# Substitutions in an antibody against ribosomal protein bS6

The target is small ribosomal subunit protein bS6 from the Patescibacteria group: MAKHGFYAKIKVTFMQYELVLVVKVGSDIAKASEAVKDLLEKTGYSIAVNEDWGKKKLAYPLKKQTEGHYLYFTIAGTVNPNLLHTKFKQDESILRMLVVRKEEEQNNNQIVK

The starting binder is an antibody Fv: VH: EVQLVQSGAEVKKPGASVKVSCKASGYGIAVKATYWVRQAPGQGLEWIGEIFRYFGLRNFNEKFKSRATLTVDTSTSTAYLELSSLRSEDTAVYYCAREGKQDYWGQGTLVTVSS VL: DIQMTQSPSSLSASVGDRVTITCKASQNDDVIIAWFQQKPGKAPKGLIRSAVLLQSGVPSRFSGSGSGTDFTLTISSLQPEDFATYYCQQEYLDYITFGQGTKVEIK

In silico complex, binder last:
């Protein structure tokens, strides 16, 4: 039975995302990576790619840090990973999380214009 | 093998406190979230809160926030729930759990609050 | 106050029946839905996570689906070991709530 119109009936689908985490230099990066992987998996994401991009200078300080250790993930899941920001609100080691939705190709021959 | 083993049954008087332990083996307790759930006799499941030590995360059901304390001791791989100012309606089985690709639950701890 | 409405509260069914249990989530976006089975005197056991993902070791007769705020657990062909109480769980912005449960009994 339909309730509240058509806009409330969005089917659950998997979407792909790129996730970049900037971790405080001096942190135990192995533990940071393990904790993030657990958080992603318990939330229902699958992890396709996990890369350690190493230490990089920041364009401006984050939480009083001038450098950060970059971790990269490609993930798939049913909800936008931006909801994960609340998990870090009291955390001192995660300086920033960036999420980019990867465009899902639905037709390889799709005509643009 | 992942295992969660809880402390034994407790009998308490109203106004007292109880501290339930949950010893984790087979994984690093600091890098996984630990959830606490209770179930009163004949009733459904009620979420109490969660702790994720690595992220400094503590979240509570508002019903318990003023009376519940969640901690983790990494040296003993043990999570703790402390509930203060006990009332008879706090009589329940208390569970710790770790949710994920596979979920793991402790065996439960019966806490009985009676005068 | 966040509320999950689970229905029905109980049902009677025979072995081989198709059983459907529903929950209404409090939000239509960014909710994480899970389903649990519990037998008397035992801890709950996870069946479905993230609305649609079958937990490891759970038989394929169990499935989950969702659209908008409506989420369902389906047992395609009920087996004797499936007589239990089933709970849905919602997580929204770190707040977790359970439905009130559905007791599945033998007819």
């Amino acid at each position: 039975m339909a309730k509240h119109g058509f806009y409330a009936k969005i089917k659950v689908t998997f979407m792909q995302y790129e996730l970049v985490l900037v971790v405080k230099v001096g942190s135990d990066i192995a533990k940071a990576s393990e904790a993030v992987k657990d958080l992603l998996e318990k939330t229902g994401y699958s992890i396709a790619v996990n890369e350690d991009w190493g230490k990089k200078k920041l364009a401006y300080p984050l939480k009083k840090q001038t450098e950060g250790h970059y971790l990269y993930f490609t993930i798939a899941g049913t909800v936008n990973p931006n909801l994960l920001h609340t998990k870090f609100k009291q955390d001192e080691s995660i300086l920033r999380m960036l999420v980019v939705r990867k465009e899902e190709e639905q037709n390889n021959n799709q005509i643009v214009k | 093998e992942v295992q969660l083993v809880q402390s034994g049954a407790e009998v308490k008087k109203p106004g007292a406190s109880v501290k339930v332990s949950c010893k984790a083996s087979g994984y690093g307790i600091a890098v996984k979230a630990t959830y606490w759930v209770r179930q009163a006799p004949g009733q459904g499941l009620e979420w109490i809160g969660e702790i994720f030590r690595y992220f400094g995360l503590r979240n509570f059901n508002e019903k318990f926030k003023s009376r519940a304390t969640l901690t983790v001791d990494t040296s003993t791989s043990t999570a703790y729930l402390e509930l203060s100012s006990l009332r008879s309606e706090d009589t329940a089985v208390y569970y710790c759990a770790r949710e994920g690709k596979q979920d793991y639950w402790g065996q439960g701890t019966l806490v009985t609050v009676s005068s | 106050d966040i509320q999950m409405t689970q229905s029905p509260s109980s049902l009677s069914a025979s072995v081989g029946d198709r059983v459907t249990i529903t929950c209404k989530a409090s939000q239509n976006d960014d909710v994480i839905i899970a389903w649990f089975q519990q037998k008397p005197g035992k801890a709950p056991k996870g069946l479905i996570r993230s609305a649609v993902l079958l937990q490891s070791g759970v038989p394929s007769r169990f499935s989950g689906s969702g659209s908008g705020t409506d989420f369902t657990l389906t047992i395609s062909s009920l087996q004797p070991e499936d007589f239990a109480t089933y709970y849905c769980q919602q997580e929204y912005l770190d707040y977790i709530t359970f439905g009130q449960g559905t007791k599945v009994e033998i007819k």

The site covers the target's helical residues between Lys31 and Thr43, plus Leu83, Lys87, Phe88, strand residue Phe14 and nearby loops. Binder residues are labelled heavy or light and numbered sequentially along each chain; unlabelled residues belong to the target.

Every structure here is modelled, and each verdict on binding is a prediction from a computed interface score. Each mutant is compared with the parent, the best design so far.

## Heavy p.Val31Glu + p.Tyr35Trp + light p.Asp94Val

Q: What happens when CDR-H1 and CDR-L3 change together?

A: The mutant is a far poorer predicted binder, with no reliable pose. In the parent, heavy Val31 rests against Glu34 and Ala35, heavy Tyr35 hydrogen-bonds to Lys42, and light Asp94 hydrogen-bonds to Thr86 and pairs with Lys87. Placing an acid beside Glu34 or removing one from Lys87 could hurt, but no substitution can be singled out.

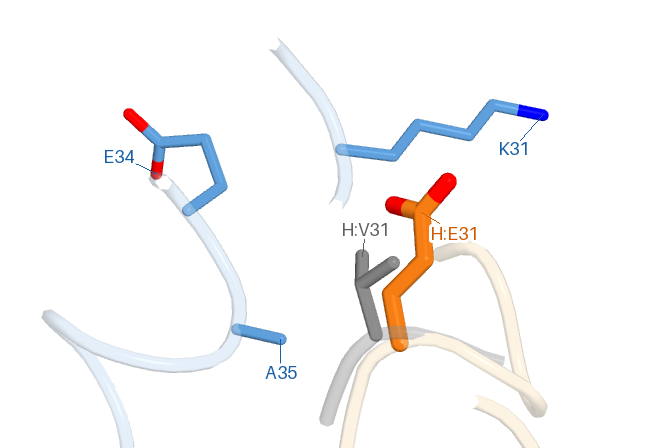
Heavy p.Val31Glu near Lys31, Glu34 and Ala35, with the old side chain gray, the new one orange and target residues blue. Throughout, dashed lines are the polar contacts of just the one model drawn; the discussion ignores those that don't recur across predictions.

## Heavy p.Phe52Met + p.Arg58Ala + light p.Arg49Ser

Q: How do two CDR-H2 substitutions and one in the light framework fare?

A: Predicted affinity is much lower, and the model cannot place the antibody confidently. Heavy Phe52 normally covers Ala35 and Leu39, heavy Arg58 grazes Gln90, and light Arg49 hydrogen-bonds to the Glu41 backbone. Losing the ring or either long, basic side chain might be responsible.

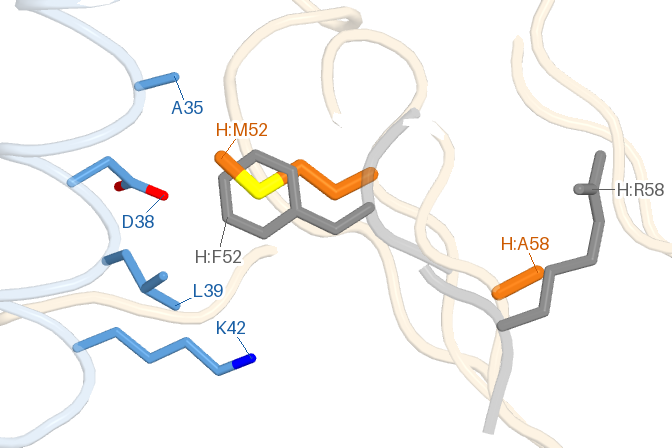
Heavy p.Phe52Met + p.Arg58Ala, with Ala35, Asp38, Leu39 and Lys42.

## Light p.Ile32Trp

Q: What does tryptophan do in CDR-L1?

A: It is far inferior by the score. Light Ile32 sits against Thr43 and Leu83, whereas the mutant has no dependable pose. The indole is probably too bulky for that space.

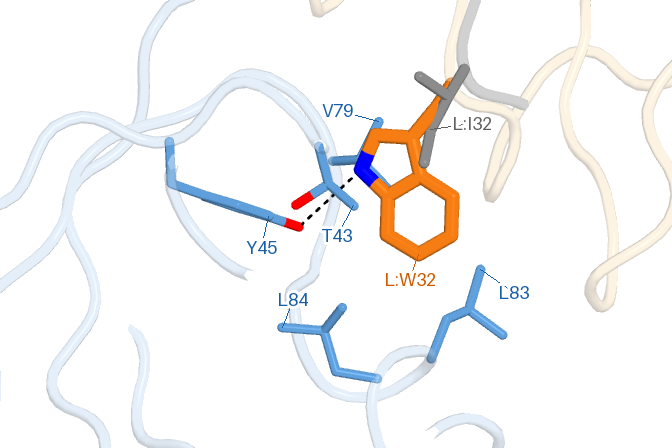
Light p.Ile32Trp, with Thr43, Val79 and Leu83.

## Light p.Leu53Ile

Q: How does leucine's isomer compare in CDR-L2?

A: Isoleucine gives a much poorer predicted binder. Light Leu53 touches Phe14 and Gly44, and no convincing complex emerges once its branch moves nearer the backbone. The contacts do not explain so large an effect.

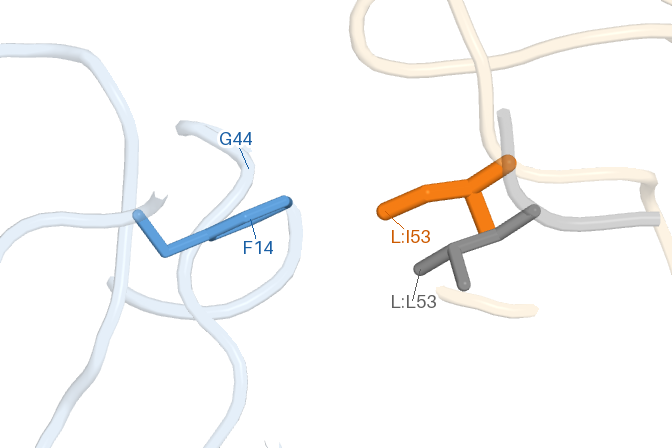
Light p.Leu53Ile, with Phe14 and Gly44.

## Heavy p.Tyr54Trp

Q: What comes of enlarging this CDR-H2 ring?

A: Predicted affinity falls sharply. Heavy Tyr54 lies along Lys31, Ala32 and Ala35, but the mutant's placement is uncertain. Alanines let a ring approach a helix closely, and the wider indole may not fit the same way.

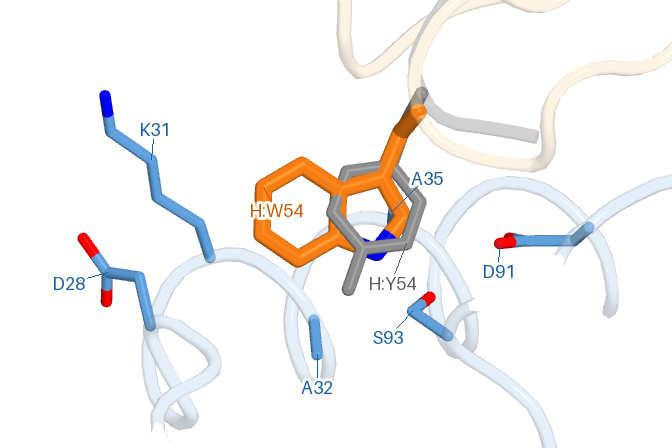
Heavy p.Tyr54Trp, with Lys31, Ala32, Ala35 and Ser93.

## Heavy p.Lys32His

Q: What if this CDR-H1 lysine becomes histidine?

A: The mutant is a better predicted binder and becomes the parent. Heavy Lys32 forms a salt bridge with Asp38; histidine stays against Asp38 and hydrogen-bonds to both it and Glu34.

Asp38 also gains a backbone hydrogen bond from heavy Ala33 and contact with heavy Phe52, while heavy Glu50 pairs with Lys42. Light Leu53 leaves Gly44. The compact imidazole seems to seat the loop more snugly on the helix.

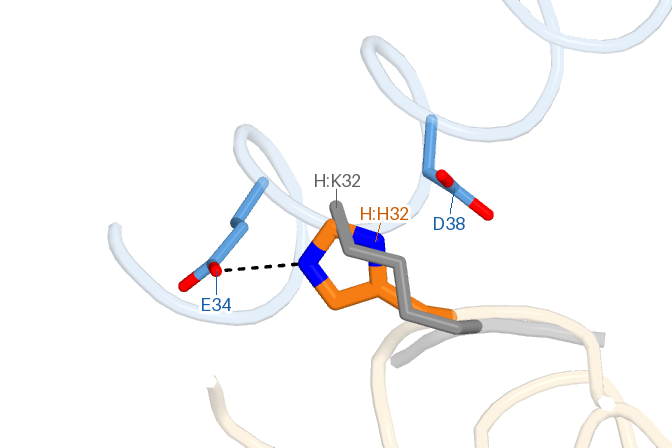
Heavy p.Lys32His, with Glu34 and Asp38.

## Heavy p.Phe55Val

Q: How does a small hydrophobic residue do at this CDR-H2 position?

A: It is far inferior by the score. Heavy Phe55 nestles among Ala35, Val36, Leu39, Phe88, Asp91 and Ile94, with a backbone hydrogen bond to Asp91. Valine reaches only Phe88 and Asp91, apparently underfilling this largely nonpolar pocket. CDR-H1 also loses hydrogen bonds.

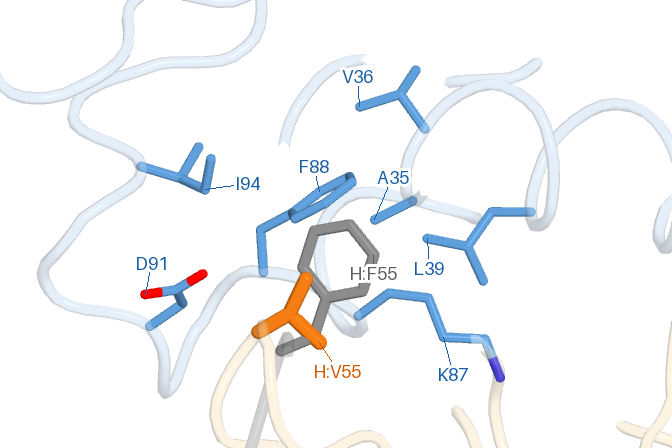
Heavy p.Phe55Val, with Val36, Leu39, Phe88 and Asp91.

## Heavy p.Phe55Asn

Q: And asparagine at the same position?

A: Predicted affinity is far lower, and no trustworthy pose remains. A short polar amide is probably a poor substitute for a ring against Val36, Leu39 and Phe88.

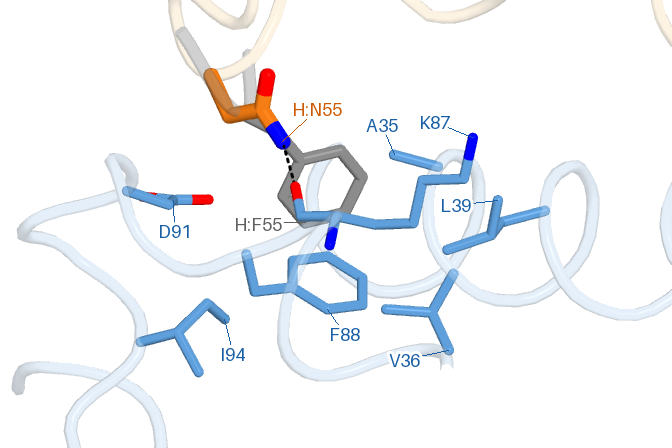
Heavy p.Phe55Asn, with Val36, Leu39 and Phe88.

## Heavy p.Val31Met

Q: What does a longer, flexible side chain do in CDR-H1?

A: The score is essentially unchanged, so the parent stays. Methionine touches Lys31, Glu34 and Ala35, just as valine does, and its extra reach finds no new partner. Heavy Tyr54 loses a hydrogen bond to Ser93.

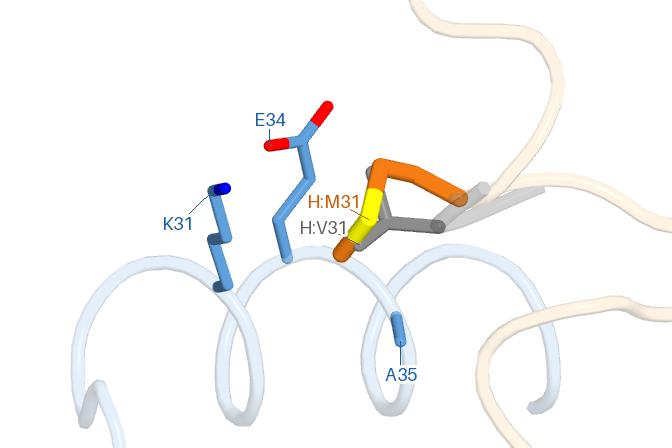
Heavy p.Val31Met, with Lys31, Glu34 and Ala35.

## Heavy p.Phe55Trp

Q: How does a larger aromatic compare with heavy Phe55?

A: It makes a far poorer predicted binder. Tryptophan keeps most of the pocket contacts but misses Leu39 and the backbone bond to Asp91. Heavy Phe52 also loses Lys42, and heavy Tyr54 loses Ser93, suggesting that the bigger ring unsettles CDR-H2.

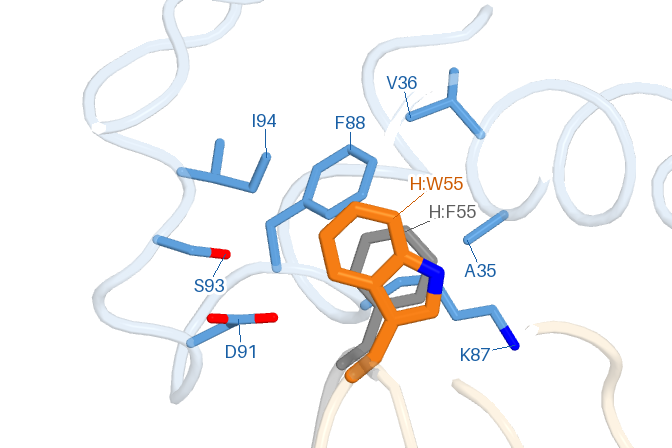
Heavy p.Phe55Trp, with Ala35, Val36, Phe88 and Ile94.

## Heavy p.Phe55His

Q: What about a smaller, polar ring?

A: Histidine is much inferior by the score. It still meets Ala35, Val36, Leu39 and Phe88, and hydrogen-bonds to Asp91 and the Ala35 backbone, but loses Ile94. Those bonds may not repay the cost of burying a polar ring.

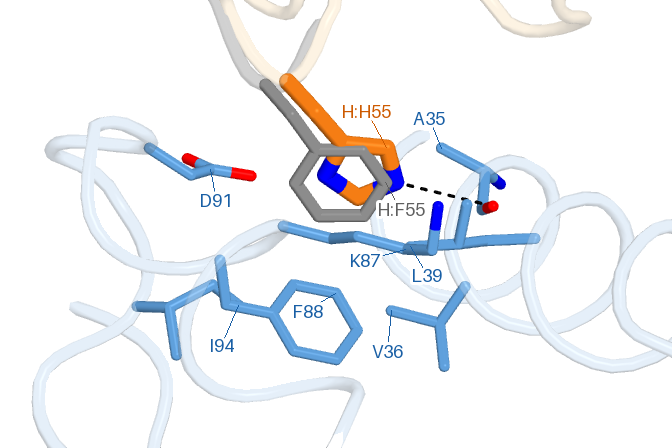
Heavy p.Phe55His, with Ala35, Leu39, Phe88 and Asp91.

## Heavy p.Val31Leu

Q: How does leucine compare with valine in CDR-H1?

A: Predicted affinity is higher, and this mutant takes over as the parent. Leucine keeps Lys31 and Glu34 but gives up Ala35. Its branched tip may suit their aliphatic stems better than valine or methionine does, though the contacts alone do not explain the gain.

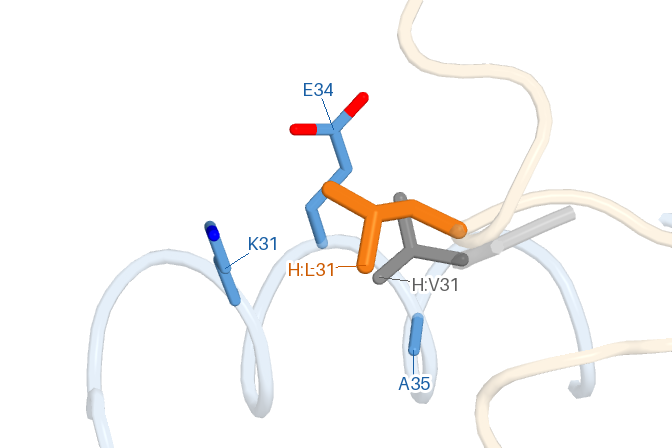
Heavy p.Val31Leu, with Lys31, Glu34 and Ala35.

## Heavy p.Phe55Tyr

Q: What does adding a hydroxyl to heavy Phe55 do?

A: The result is a far poorer predicted binder, without a credible pose. The parent's ring sits among Ala35, Val36, Leu39, Phe88 and Asp91. Together, the substitutions here suggest a pocket selective for both shape and nonpolar character.

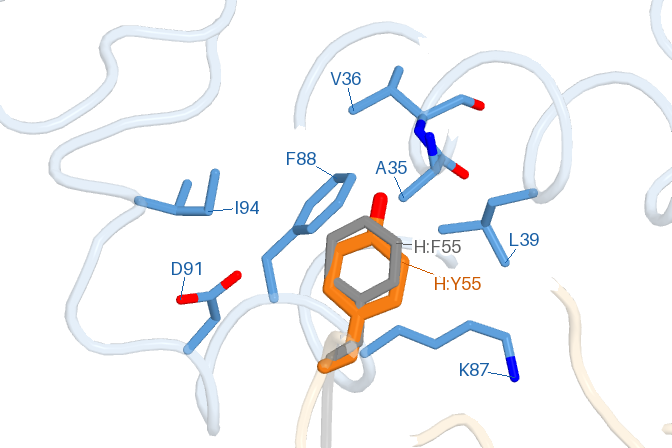
Heavy p.Phe55Tyr, with Val36, Leu39 and Phe88.

## Heavy p.Asp103Ser

Q: What follows from removing this CDR-H3 charge?

A: Predicted affinity holds about level, and the parent is retained. Neither aspartate nor serine makes lasting contact with the target, which likely explains the indifference.

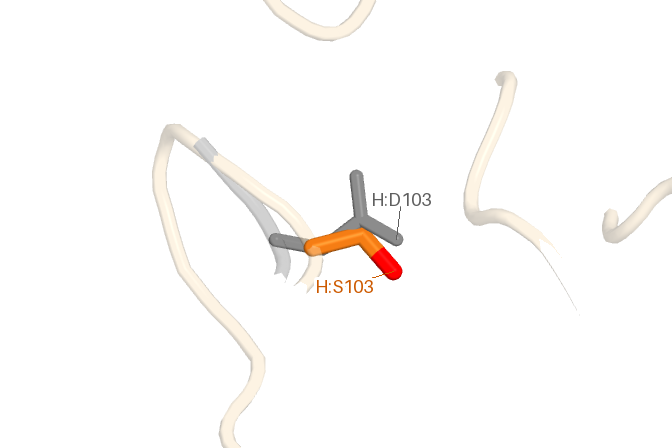
Heavy p.Asp103Ser, with no target residue close enough to draw.

## Heavy p.Tyr35Asp + p.Gly100Ser + light p.Val31Ile

Q: How do substitutions in CDR-H1, CDR-H3 and CDR-L1 combine?

A: The mutant is superior by the score, and all three are carried forward. Heavy Asp35 gives up tyrosine's packing and hydrogen bond with Lys42, while heavy Ser100 presses against Glu41 and Lys42, which glycine only skims. Light Ile31 brushes Thr78 as well as valine's neighbour, Val79.

Light Asp30 gains a hydrogen bond to the Asn80 backbone, and light Leu93 reaches Leu83. Light Glu91 loses its salt bridge with Lys87, and light Asp94 its bond to Thr86. Closer packing or added negative charge near Lys42 might help, but the credit cannot be divided.

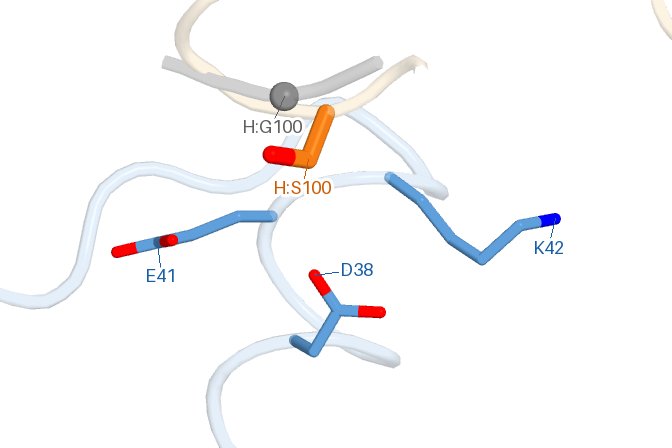
Heavy p.Gly100Ser, with Asp38, Glu41 and Lys42.

## Light p.Ser50Asp

Q: What does an acid do at this CDR-L2 position?

A: Predicted affinity is much lower. Light Ser50 touches Phe14 and hydrogen-bonds to the Gly44 backbone; aspartate merely rests against Gly44. A carboxylate cannot donate a hydrogen bond as serine can, and it is probably unwelcome beside Phe14.

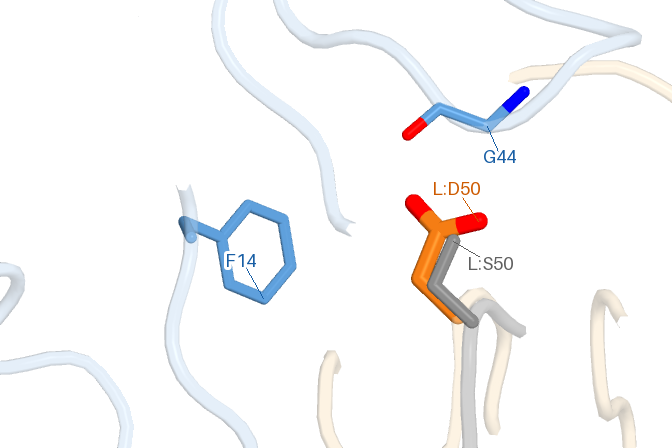
Light p.Ser50Asp, with Phe14 and Gly44.

## Heavy p.Phe52Pro

Q: How does proline behave in CDR-H2?

A: The mutant is a poorer predicted binder. Heavy Phe52 spans Ala35, Asp38, Leu39 and Lys42, whereas proline holds no stable contact. The pose shifts, and heavy Arg53 moves onto Ala35 and Leu39 and pairs with Asp38. That seems insufficient to replace the ring and the hydrogen bonds lost from heavy His32 and Ala33.

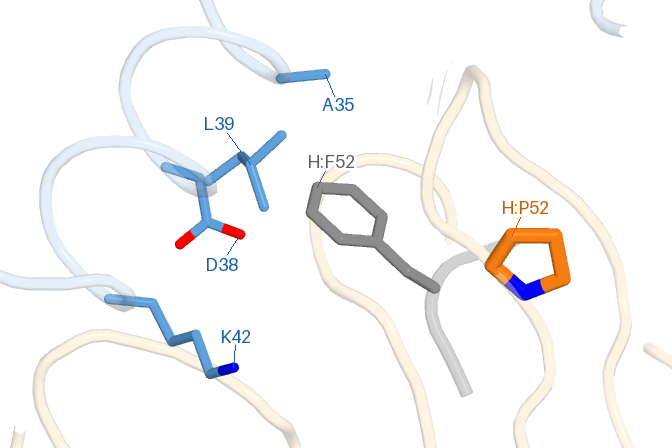
Heavy p.Phe52Pro, with Ala35, Asp38, Leu39 and Lys42.

## Light p.Leu53Pro

Q: And proline in CDR-L2?

A: It is roughly equivalent by the score, so the parent stands. Leucine's contact with Phe14 disappears, light Leu93 and Asp94 lose some packing, and light Arg49 nears the like-charged Lys42. Leucine's contact appears dispensable here, leaving isoleucine's result in an earlier parent unexplained.

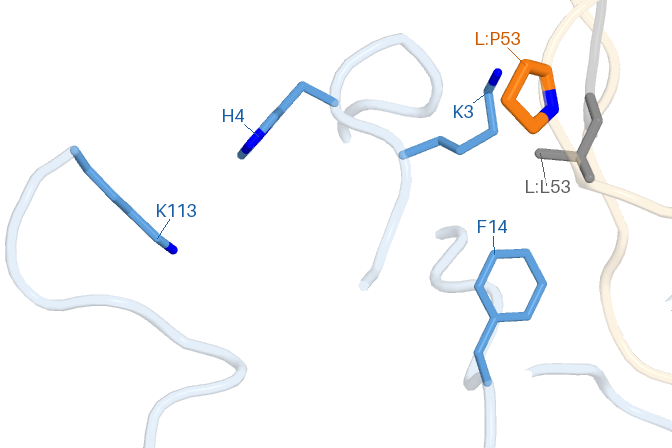
Light p.Leu53Pro, with Lys3, His4, Phe14 and Lys113.

## The resulting design

The best design carries heavy p.Val31Leu + p.Lys32His + p.Tyr35Asp + p.Gly100Ser + light p.Val31Ile. It is a far better predicted binder than the start, with a confidently modelled interface.

Its sequence is: VH: EVQLVQSGAEVKKPGASVKVSCKASGYGIALHATDWVRQAPGQGLEWIGEIFRYFGLRNFNEKFKSRATLTVDTSTSTAYLELSSLRSEDTAVYYCARESKQDYWGQGTLVTVSS VL: DIQMTQSPSSLSASVGDRVTITCKASQNDDIIIAWFQQKPGKAPKGLIRSAVLLQSGVPSRFSGSGSGTDFTLTISSLQPEDFATYYCQQEYLDYITFGQGTKVEIK

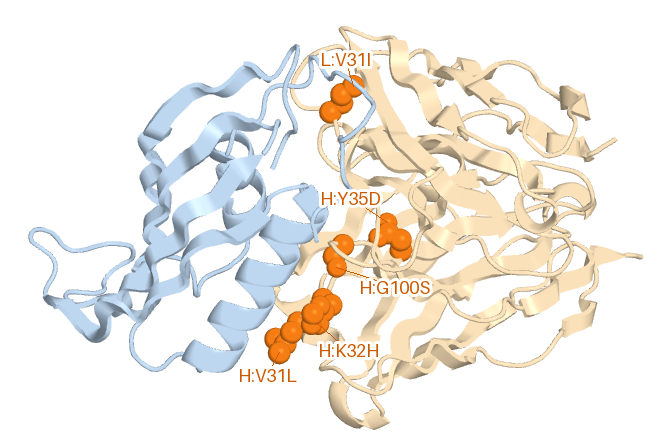
The final complex, with the target pale blue, the binder pale orange and side chains that differ from the start as orange spheres.

## What this target wants

The predictions favor aromatic packing from CDR-H2: heavy Phe55 in the pocket lined by Val36, Leu39 and Phe88, with heavy Phe52 and Tyr54 along the helix. In CDR-H1, they favor leucine at heavy 31 and a histidine at heavy 32 that bonds to Glu34 and Asp38.

In the best model, heavy Glu50 and light Glu91 pair with Lys42, and light Asp94 with Lys87, though none is tested alone. Heavy Asp35, heavy Ser100 and light Ile31 are supported only as a group. The light chain also favors a moderately sized hydrophobic residue at 32 and a small hydroxyl at 50.

The predictions argue against every tested replacement of heavy Phe55, tryptophan at heavy 54 or light 32, proline at heavy 52, aspartate at light 50 and isoleucine at light 53.